# Fitting a nanobody to a helical face of a coral Pim-2-like kinase

The site posed a problem of mixed chemistry: a binder had to cover the leucine, isoleucine and phenylalanine side chains of several helices while accommodating the acidic and basic groups around them. The target was a serine/threonine-protein kinase, Pim-2-like, from Scleractinia (stony corals), possibly a single domain of it, and the binder was a nanobody (VHH). All structures and binding effects described here came from computation, not experiment.

Target sequence: MTPFPGAKIYSAPEALTGNQTVKVDVYSFGVLLCEICIGKLPDPERRTQQVFMVTNRVIRALIRGCLHPDPTARPSMADIIRELEKGV

Starting nanobody: QVQLQESGGGLVQAGGSLRLSCAASGYTVSTNSMGWYRQAPGKEREFVAAINWRGNTLYADSVKGRFTISRDNAKNTVYLQMNSLKPEDTAVYYCAAITRGGTFSLYWGQGTQVTVSS

In silico complex, binder last:
Amino acid sequence: MTPFPGAKIYSAPEALTGNQTVKVDVYSFGVLLCEICIGKLPDPERRTQQVFMVTNRVIRALIRGCLHPDPTARPSMADIIRELEKGV
Amino acid sequence: QVQLQESGGGLVQAGGSLRLSCAASGYTVSTNSMGWYRQAPGKEREFVAAINWRGNTLYADSVKGRFTISRDNAKNTVYLQMNSLKPEDTAVYYCAAITRGGTFSLYWGQGTQVTVSS
Repeated sequence: MTPFPGAKIYSAPEALTGNQTVKVDVYSFGVLLCEICIGKLPDPERRTQQVFMVTNRVIRALIRGCLHPDPTARPSMADIIRELEKGV
Repeated sequence: QVQLQESGGGLVQAGGSLRLSCAASGYTVSTNSMGWYRQAPGKEREFVAAINWRGNTLYADSVKGRFTISRDNAKNTVYLQMNSLKPEDTAVYYCAAITRGGTFSLYWGQGTQVTVSS
């Protein structure tokens, strides 16, 4: 087991194939946003359940976008920042 | 209210190191998440690193192995240690705070310039 358990639990699924883009970072940020909202350690086997615990509909939708299986469908970091700056 | 003040930026040659600091007031670093972002001229602001209240860290792929985020809870301060700097790391670096709970707000510092010369 690695001594740094947090890195794997934030990783996008495509990060394991070595075909990485900046969209890998967007996925990891989405997992972090979910953790911030619900206060629970991310669990890759319970992603959908944990996202459902996010009660703010706007933030939940943003998180779902970040976690989209297709990296090209994920928002840009700039779009994410703009949404968060609205203070929803 | 929340105030974030960055410091430690400057001019450095490629291969060099800098340590950025972000002092927070009105916001408790030890119970919240903090992050570093950067914006180069003509580019969108991008994520660099984050640390949450458990001490778990997250890094952009472009900085992994070179940058380290850390915090000092007694000083209510977050750091970004930047090693092996490259010209493409040139940017204004912003500290950001994201509140925990039902209300989401993103707070930015004023930014500190980092310039890496070749």

Residues were numbered sequentially along each chain, without an antibody numbering scheme. Each variant was built on the incumbent, the best design up to that point, and compared with it. All replacements were in the binder.

## CDR2, CDR3 and the central helix

R100Y + L106Y ranked worse than the starting design. In CDR3, Arg100 had rested against target Ile36, and Leu106 against target Leu84. The variant could not be placed reliably, so its contacts were unknown. A tyrosine may have been too bulky for the space beside Leu84, but the pair did not separate the two effects.

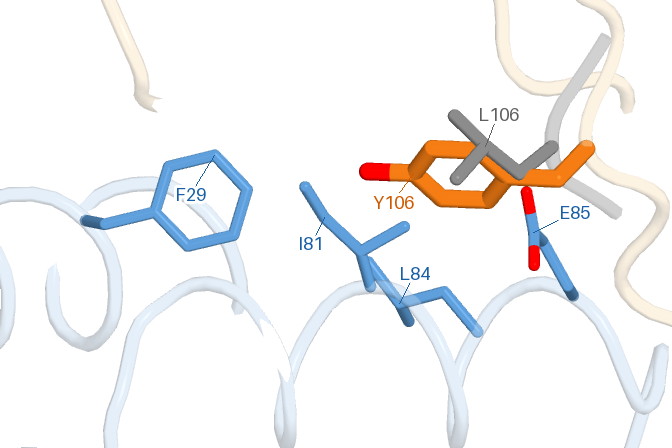
L106Y overlaid on the incumbent's pose near target Phe29, Ile81, Leu84 and Glu85, with the old side chain gray, the new one orange and target residues blue. These views use one predicted model apiece and draw its polar contacts as dashes; the description keeps to bonds found in a majority of the models.

A50K + T57I was predicted to weaken binding. Both positions lay in CDR2, where Ala50 had grazed target Leu32 and Thr57 had grazed target Phe4. No dependable complex emerged. A long, charged lysine beside a leucine was a plausible liability, since burying a charge without a partner is costly.

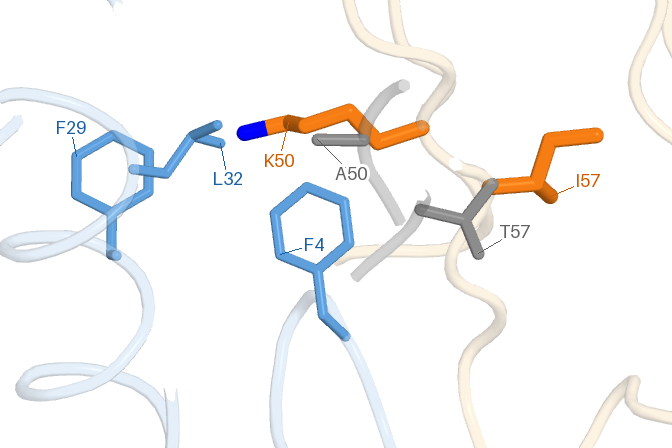
A50K + T57I with target Phe4, Phe29 and Leu32.

N56F + G102S left the ranking about where it was. Binder Asn56 had skimmed target Tyr10, Glu35 and Leu41, whereas Phe56 lay firmly against Tyr10. Ser102 exchanged the glycine's faint contact with target Val88 for an equally faint one with target Asn56. Among other shifts, binder Leu58 moved from Tyr10 toward Phe29, and Trp53 and Arg54 lost their hold on target Gly39. Gains and losses may have cancelled, and the starting design remained the incumbent.

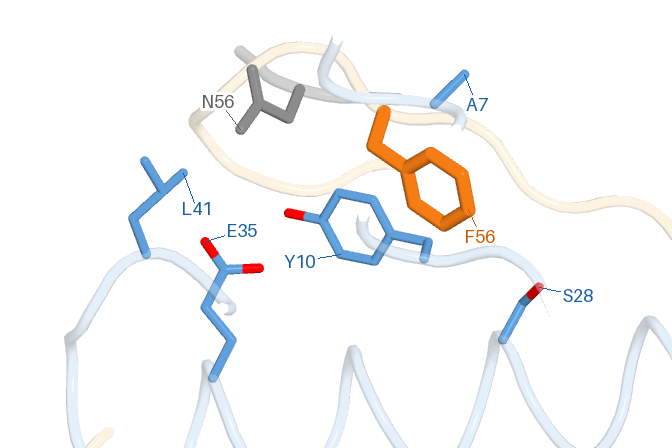
N56F with target Ala7, Tyr10, Ser28, Glu35 and Leu41.

T99E + L106V ranked below the incumbent. Thr99 had only brushed target Ile36, while Leu106 had covered target Leu84. The variant's position was uncertain; either an acid near a nonpolar surface or the shorter reach of valine could have been responsible.

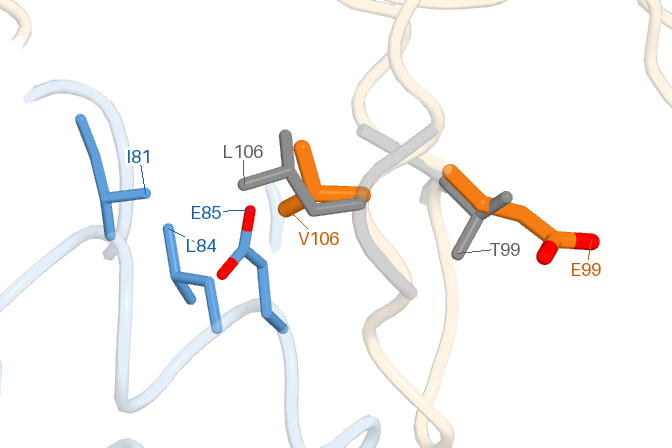
T99E + L106V overlaid on the incumbent's pose, with target Ile81, Leu84 and Glu85.

With L58Y + L106Q, the nanobody was predicted to bind more weakly. Leu58 had nestled among target Tyr10, Ser28 and Leu32, and Leu106 had met Leu84. No trustworthy pose showed what a larger ring and a polar amide did in their place. Every replacement of Leu106 so far had accompanied a loss, though always with a second change.

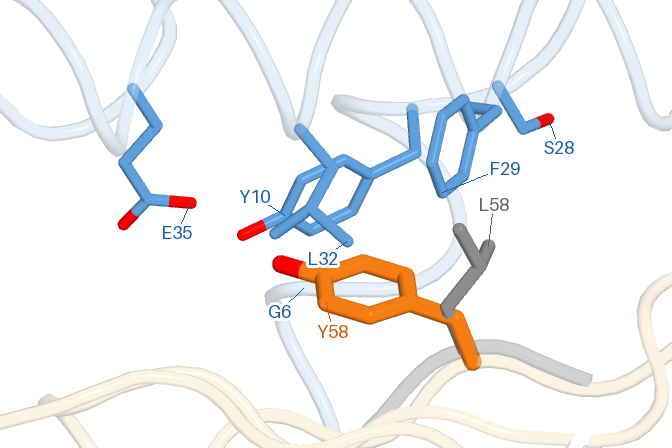
L58Y overlaid on the incumbent's pose, with target Gly6, Tyr10, Ser28, Phe29, Leu32 and Glu35.

N52Y, on its own, ranked worse. Asn52 in CDR2 had donated a hydrogen bond to target Glu35, and the tyrosine variant found no convincing placement. The loss of that bond and the bulk of the ring were both possible causes.

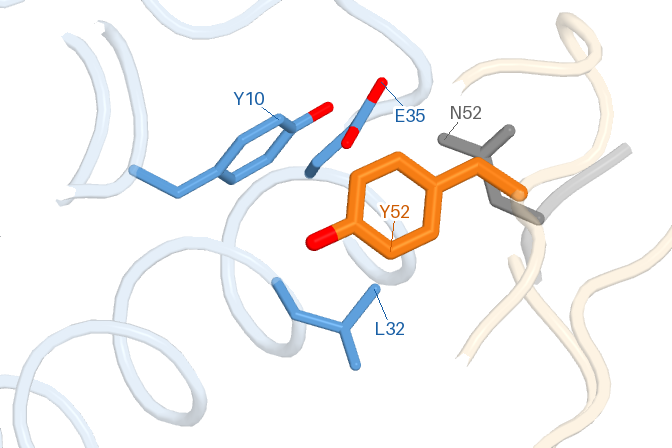
N52Y with target Tyr10, Leu32 and Glu35.

T57I alone made no appreciable difference to predicted binding and was not kept. The threonine's slight contact with target Phe4 disappeared, Ile57 found no lasting partner, and binder Arg100 slipped away from target Ile36. Position 57 therefore seemed peripheral, which pointed to A50K as the likelier cause of the earlier loss.

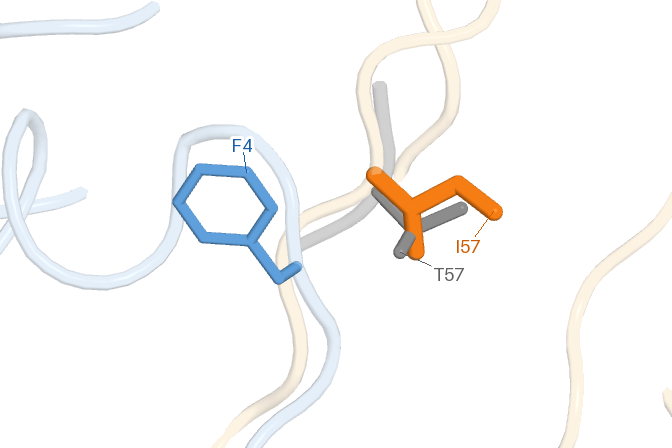
T57I with target Phe4.

A50R + I98D was predicted to weaken binding. Ala50 had sat near target Leu32, and Ile98 of CDR3 against target Ile36. The modelled complex was too uncertain to read. Both replacements put a charge where the target offered hydrocarbon, probably requiring water to be shed with little in return.

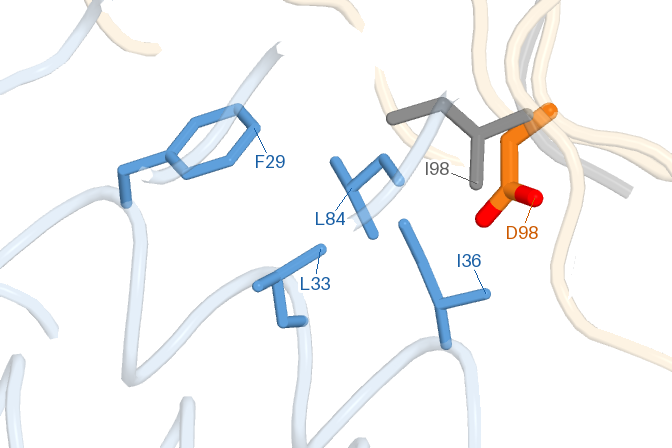
I98D overlaid on the incumbent's pose, with target Phe29, Leu33, Ile36 and Leu84.

## CDR1 and CDR2 beside target Leu32 and Ile36

S33T + N52T ranked better and became the incumbent. In CDR1, Thr33 kept the serine's contact with target Ile36 while adding a methyl group. Thr52 gave up the asparagine's hydrogen bond to target Glu35 and made only light contact with Tyr10, Leu32 and Glu35. That bond was thus dispensable in this pair, suggesting that size had been the greater problem for Tyr52. The contacts alone did not explain the gain.

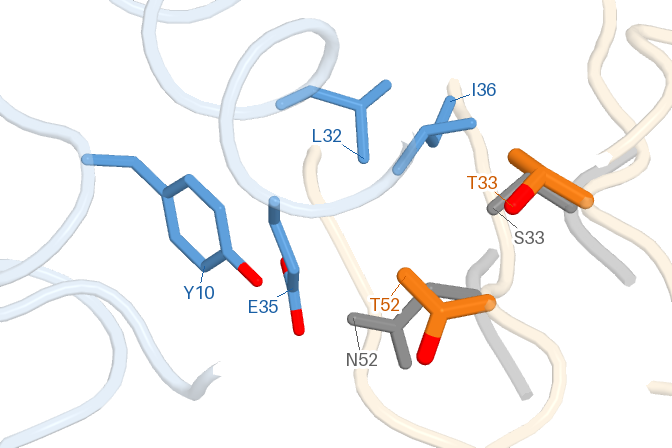
S33T + N52T with target Tyr10, Leu32, Glu35 and Ile36.

T33S, which restored serine while keeping Thr52, was predicted to bind more weakly. Thr33 had leaned on target Ile36, and without its methyl group the nanobody no longer settled into a reliable pose. Threonine at 33 therefore mattered in this background, plausibly by filling a small nonpolar gap, and it was retained.

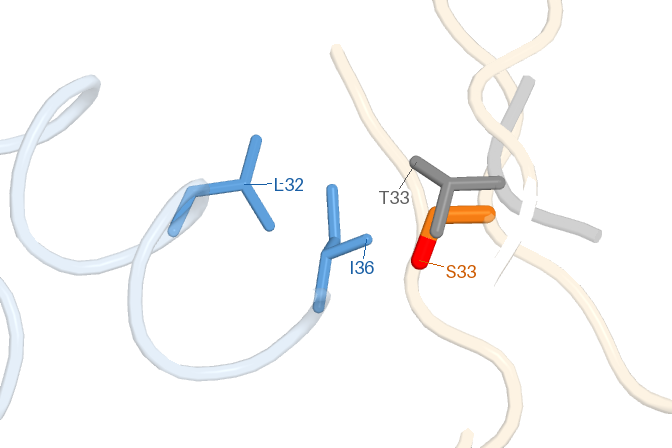
T33S with target Leu32 and Ile36.

## CDR3 around target Cys37 and the C-terminus

R100Y ranked far better and was carried forward. In the incumbent, Arg100 had made only marginal contact with target Ile36; Tyr100 lay against target Cys37 and Ile59. A rigid, uncharged ring probably suited this nonpolar patch better than a flexible cation. Elsewhere, binder Thr33 gained contact with Leu32, and Arg54 with Lys40 and Leu41. Binder Asp61 no longer sat charge to charge with target Asp25, although Leu106 lost a contact with Ile81. The result cast suspicion on L106Y in the first variant, with the caveat that the background had since changed.

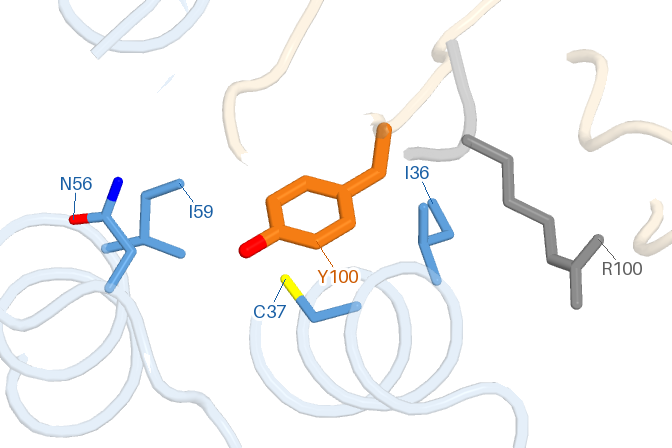
R100Y with target Ile36, Cys37, Asn56 and Ile59.

A50L + Y100R was predicted to weaken binding greatly. It removed the ring from target Cys37 and Ile59 and enlarged the alanine beside target Leu32, leaving no credible pose. Undoing the previous gain could have accounted for the drop, so the effect of Leu50 remained unresolved.

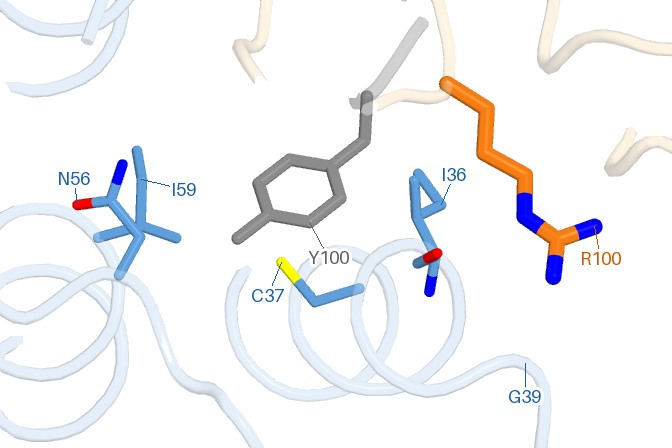
Y100R with target Ile36, Cys37, Gly39, Asn56 and Ile59.

T103I + F104L was predicted to strengthen binding, and the variant took over as incumbent. Thr103 had contacted target Val88, and Ile103 extended that contact to Gly87. Leu104 kept the phenylalanine's contacts with target Leu33, Cys37, Ile59 and Leu84, gave up Ile36, and reached Val88, with which it also formed a backbone-to-backbone hydrogen bond. Binder Leu106 gained a similar bond to Leu84, while Gly102 lost its backbone bond to target Asn56. The smaller leucine and more hydrophobic isoleucine may together have let CDR3 lie closer along the target's C-terminus, but neither was tested alone.

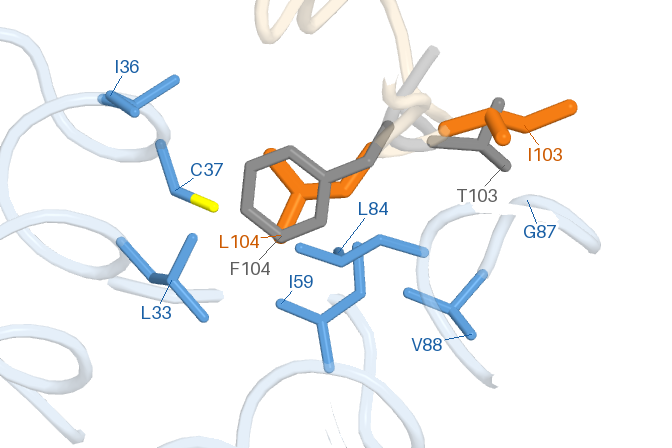
T103I + F104L with target Leu33, Ile36, Cys37, Ile59, Leu84, Gly87 and Val88.

I103A + S105A ranked worse. Ala103 only grazed target Val88, where isoleucine had covered both Gly87 and Val88, and Ala105 lost the serine's light contacts with Leu84 and Gly87. The backbone bond between binder Leu106 and target Leu84 also disappeared. Trimming these side chains seemed to loosen the neighboring main chain too.

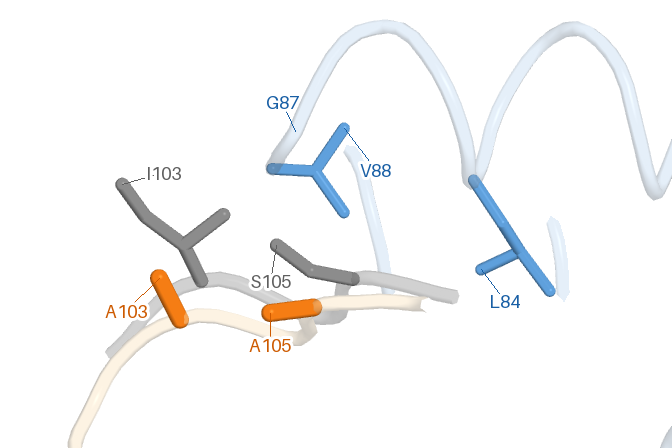
I103A + S105A with target Leu84, Gly87 and Val88.

Y100R + L104F ranked far below the incumbent. Tyr100 had by now been resting on target Cys37 alone, while Leu104 filled the hydrophobic cluster and bonded to the Val88 backbone. With both original residues restored, the binding mode became uncertain. The recurrence of a large loss with Arg100 implicated it, although Phe104 may have contributed.

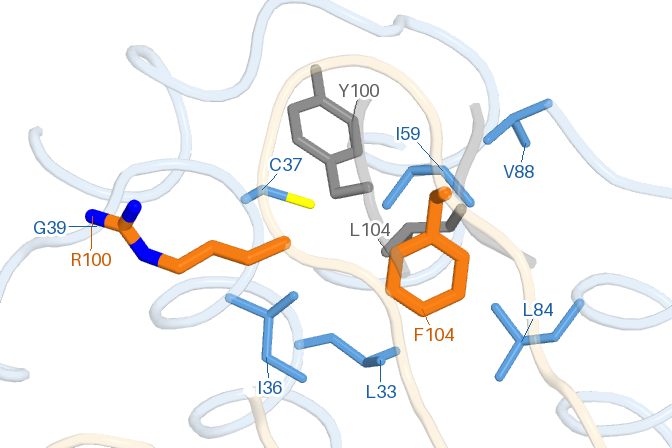
Y100R + L104F with target Leu33, Ile36, Cys37, Gly39, Ile59, Leu84 and Val88.

## The CDR2 and CDR3 edges of the site

Y100L was predicted to bind more weakly. Leu100 retained the contact with target Cys37 and even added Ile36, so the contacts did not account for the loss. Hydrophobicity alone was apparently insufficient; the flat shape of a ring may have mattered.

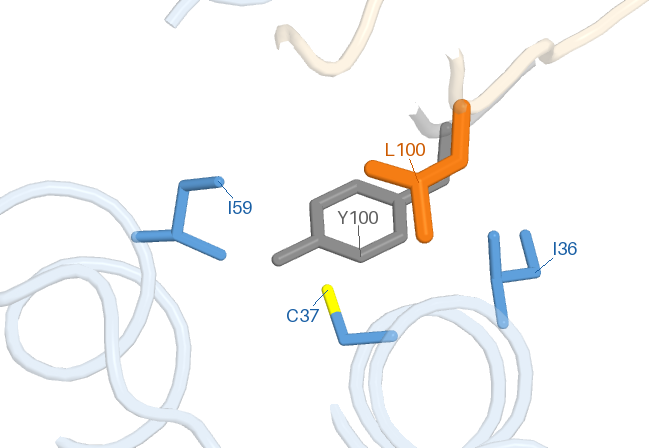
Y100L with target Ile36, Cys37 and Ile59.

N56L ranked worse. Binder Asn56 had lightly contacted target Ile9, Tyr10, Glu35 and Leu41; leucine lost Glu35 and sat no more snugly against the others. It may have sacrificed a polar group without gaining the close fit to Tyr10 that phenylalanine had found earlier, but the contact change was too small to be sure.

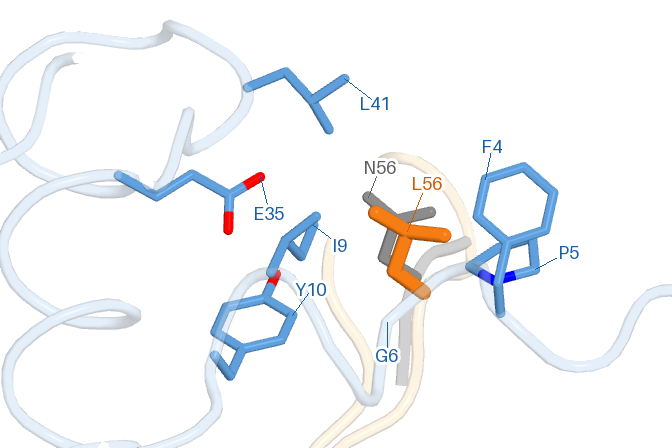
N56L with target Phe4, Pro5, Gly6, Ile9, Tyr10, Glu35 and Leu41.

Y100F + G102N ranked about level with the incumbent and was not adopted. Phe100 met target Cys37 as tyrosine had. Asn102 lost the glycine's glancing contacts with target Asn56, Ile59 and Val88, and binder Ile103 came off Gly87. Unless the two replacements offset each other, the ring at 100 mattered more than its hydroxyl.

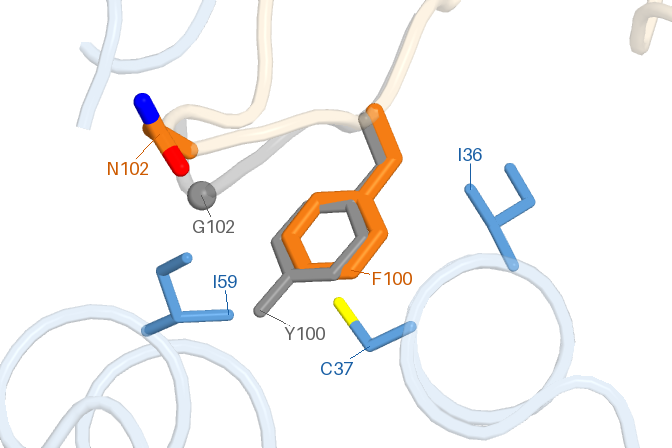
Y100F + G102N with target Ile36, Cys37 and Ile59.

## The interface as a whole

The best design carried S33T + N52T + R100Y + T103I + F104L. It ranked far better than the start, and its interface was predicted with moderate confidence.

Final nanobody: QVQLQESGGGLVQAGGSLRLSCAASGYTVSTNTMGWYRQAPGKEREFVAAITWRGNTLYADSVKGRFTISRDNAKNTVYLQMNSLKPEDTAVYYCAAITYGGILSLYWGQGTQVTVSS

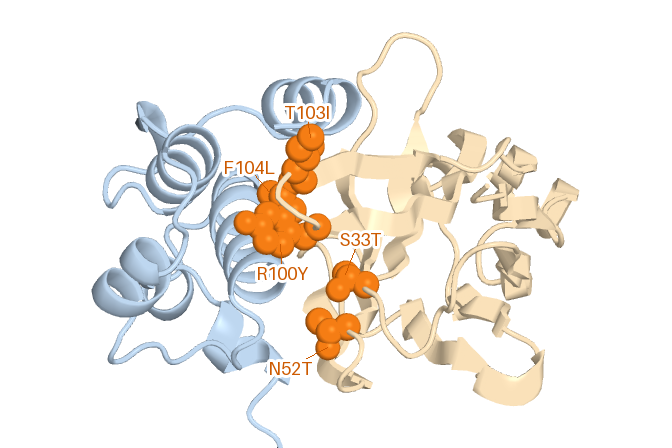
The whole final complex, with the target pale blue, the binder pale orange and the side chains that differ from the start as orange spheres.

The predictions favored well-fitted, uncharged side chains over the target's hydrophobic center. The clearest preferences were an aromatic ring at binder position 100, against Cys37, and threonine over serine at 33, against Leu32 and Ile36. Ile103 and Leu104 were favored as a pair, covering the C-terminus and the cluster of Leu33, Cys37, Ile59 and Leu84. The backbones of binder Leu104 and Leu106 bonded to target Val88 and Leu84. Binder Leu58, Ile98 and Leu106 supplied further aliphatic contact, though they were only ever replaced in pairs.

Other modelled contacts were never varied. Framework Tyr37, Phe47 and Trp108 covered target Phe29, Met77 and Ile81, and Trp53 of CDR2 lay over Glu35, Ile36 and Gly39. Binder Arg54 formed a salt bridge with target Glu35, as did binder Glu44 with target Arg82, while Trp108 and the Asp61 backbone hydrogen-bonded to target Glu85 and Asp25, respectively.

The predictions argued against arginine or leucine at 100, tyrosine at 52 and leucine at 56. Less directly, they disfavored larger residues at 50, acids at 98 or 99, and trimming 103 and 105 to alanine. Overall, they favored charges where the target offered an opposite charge, and nonpolar side chains where their shape fitted its surface.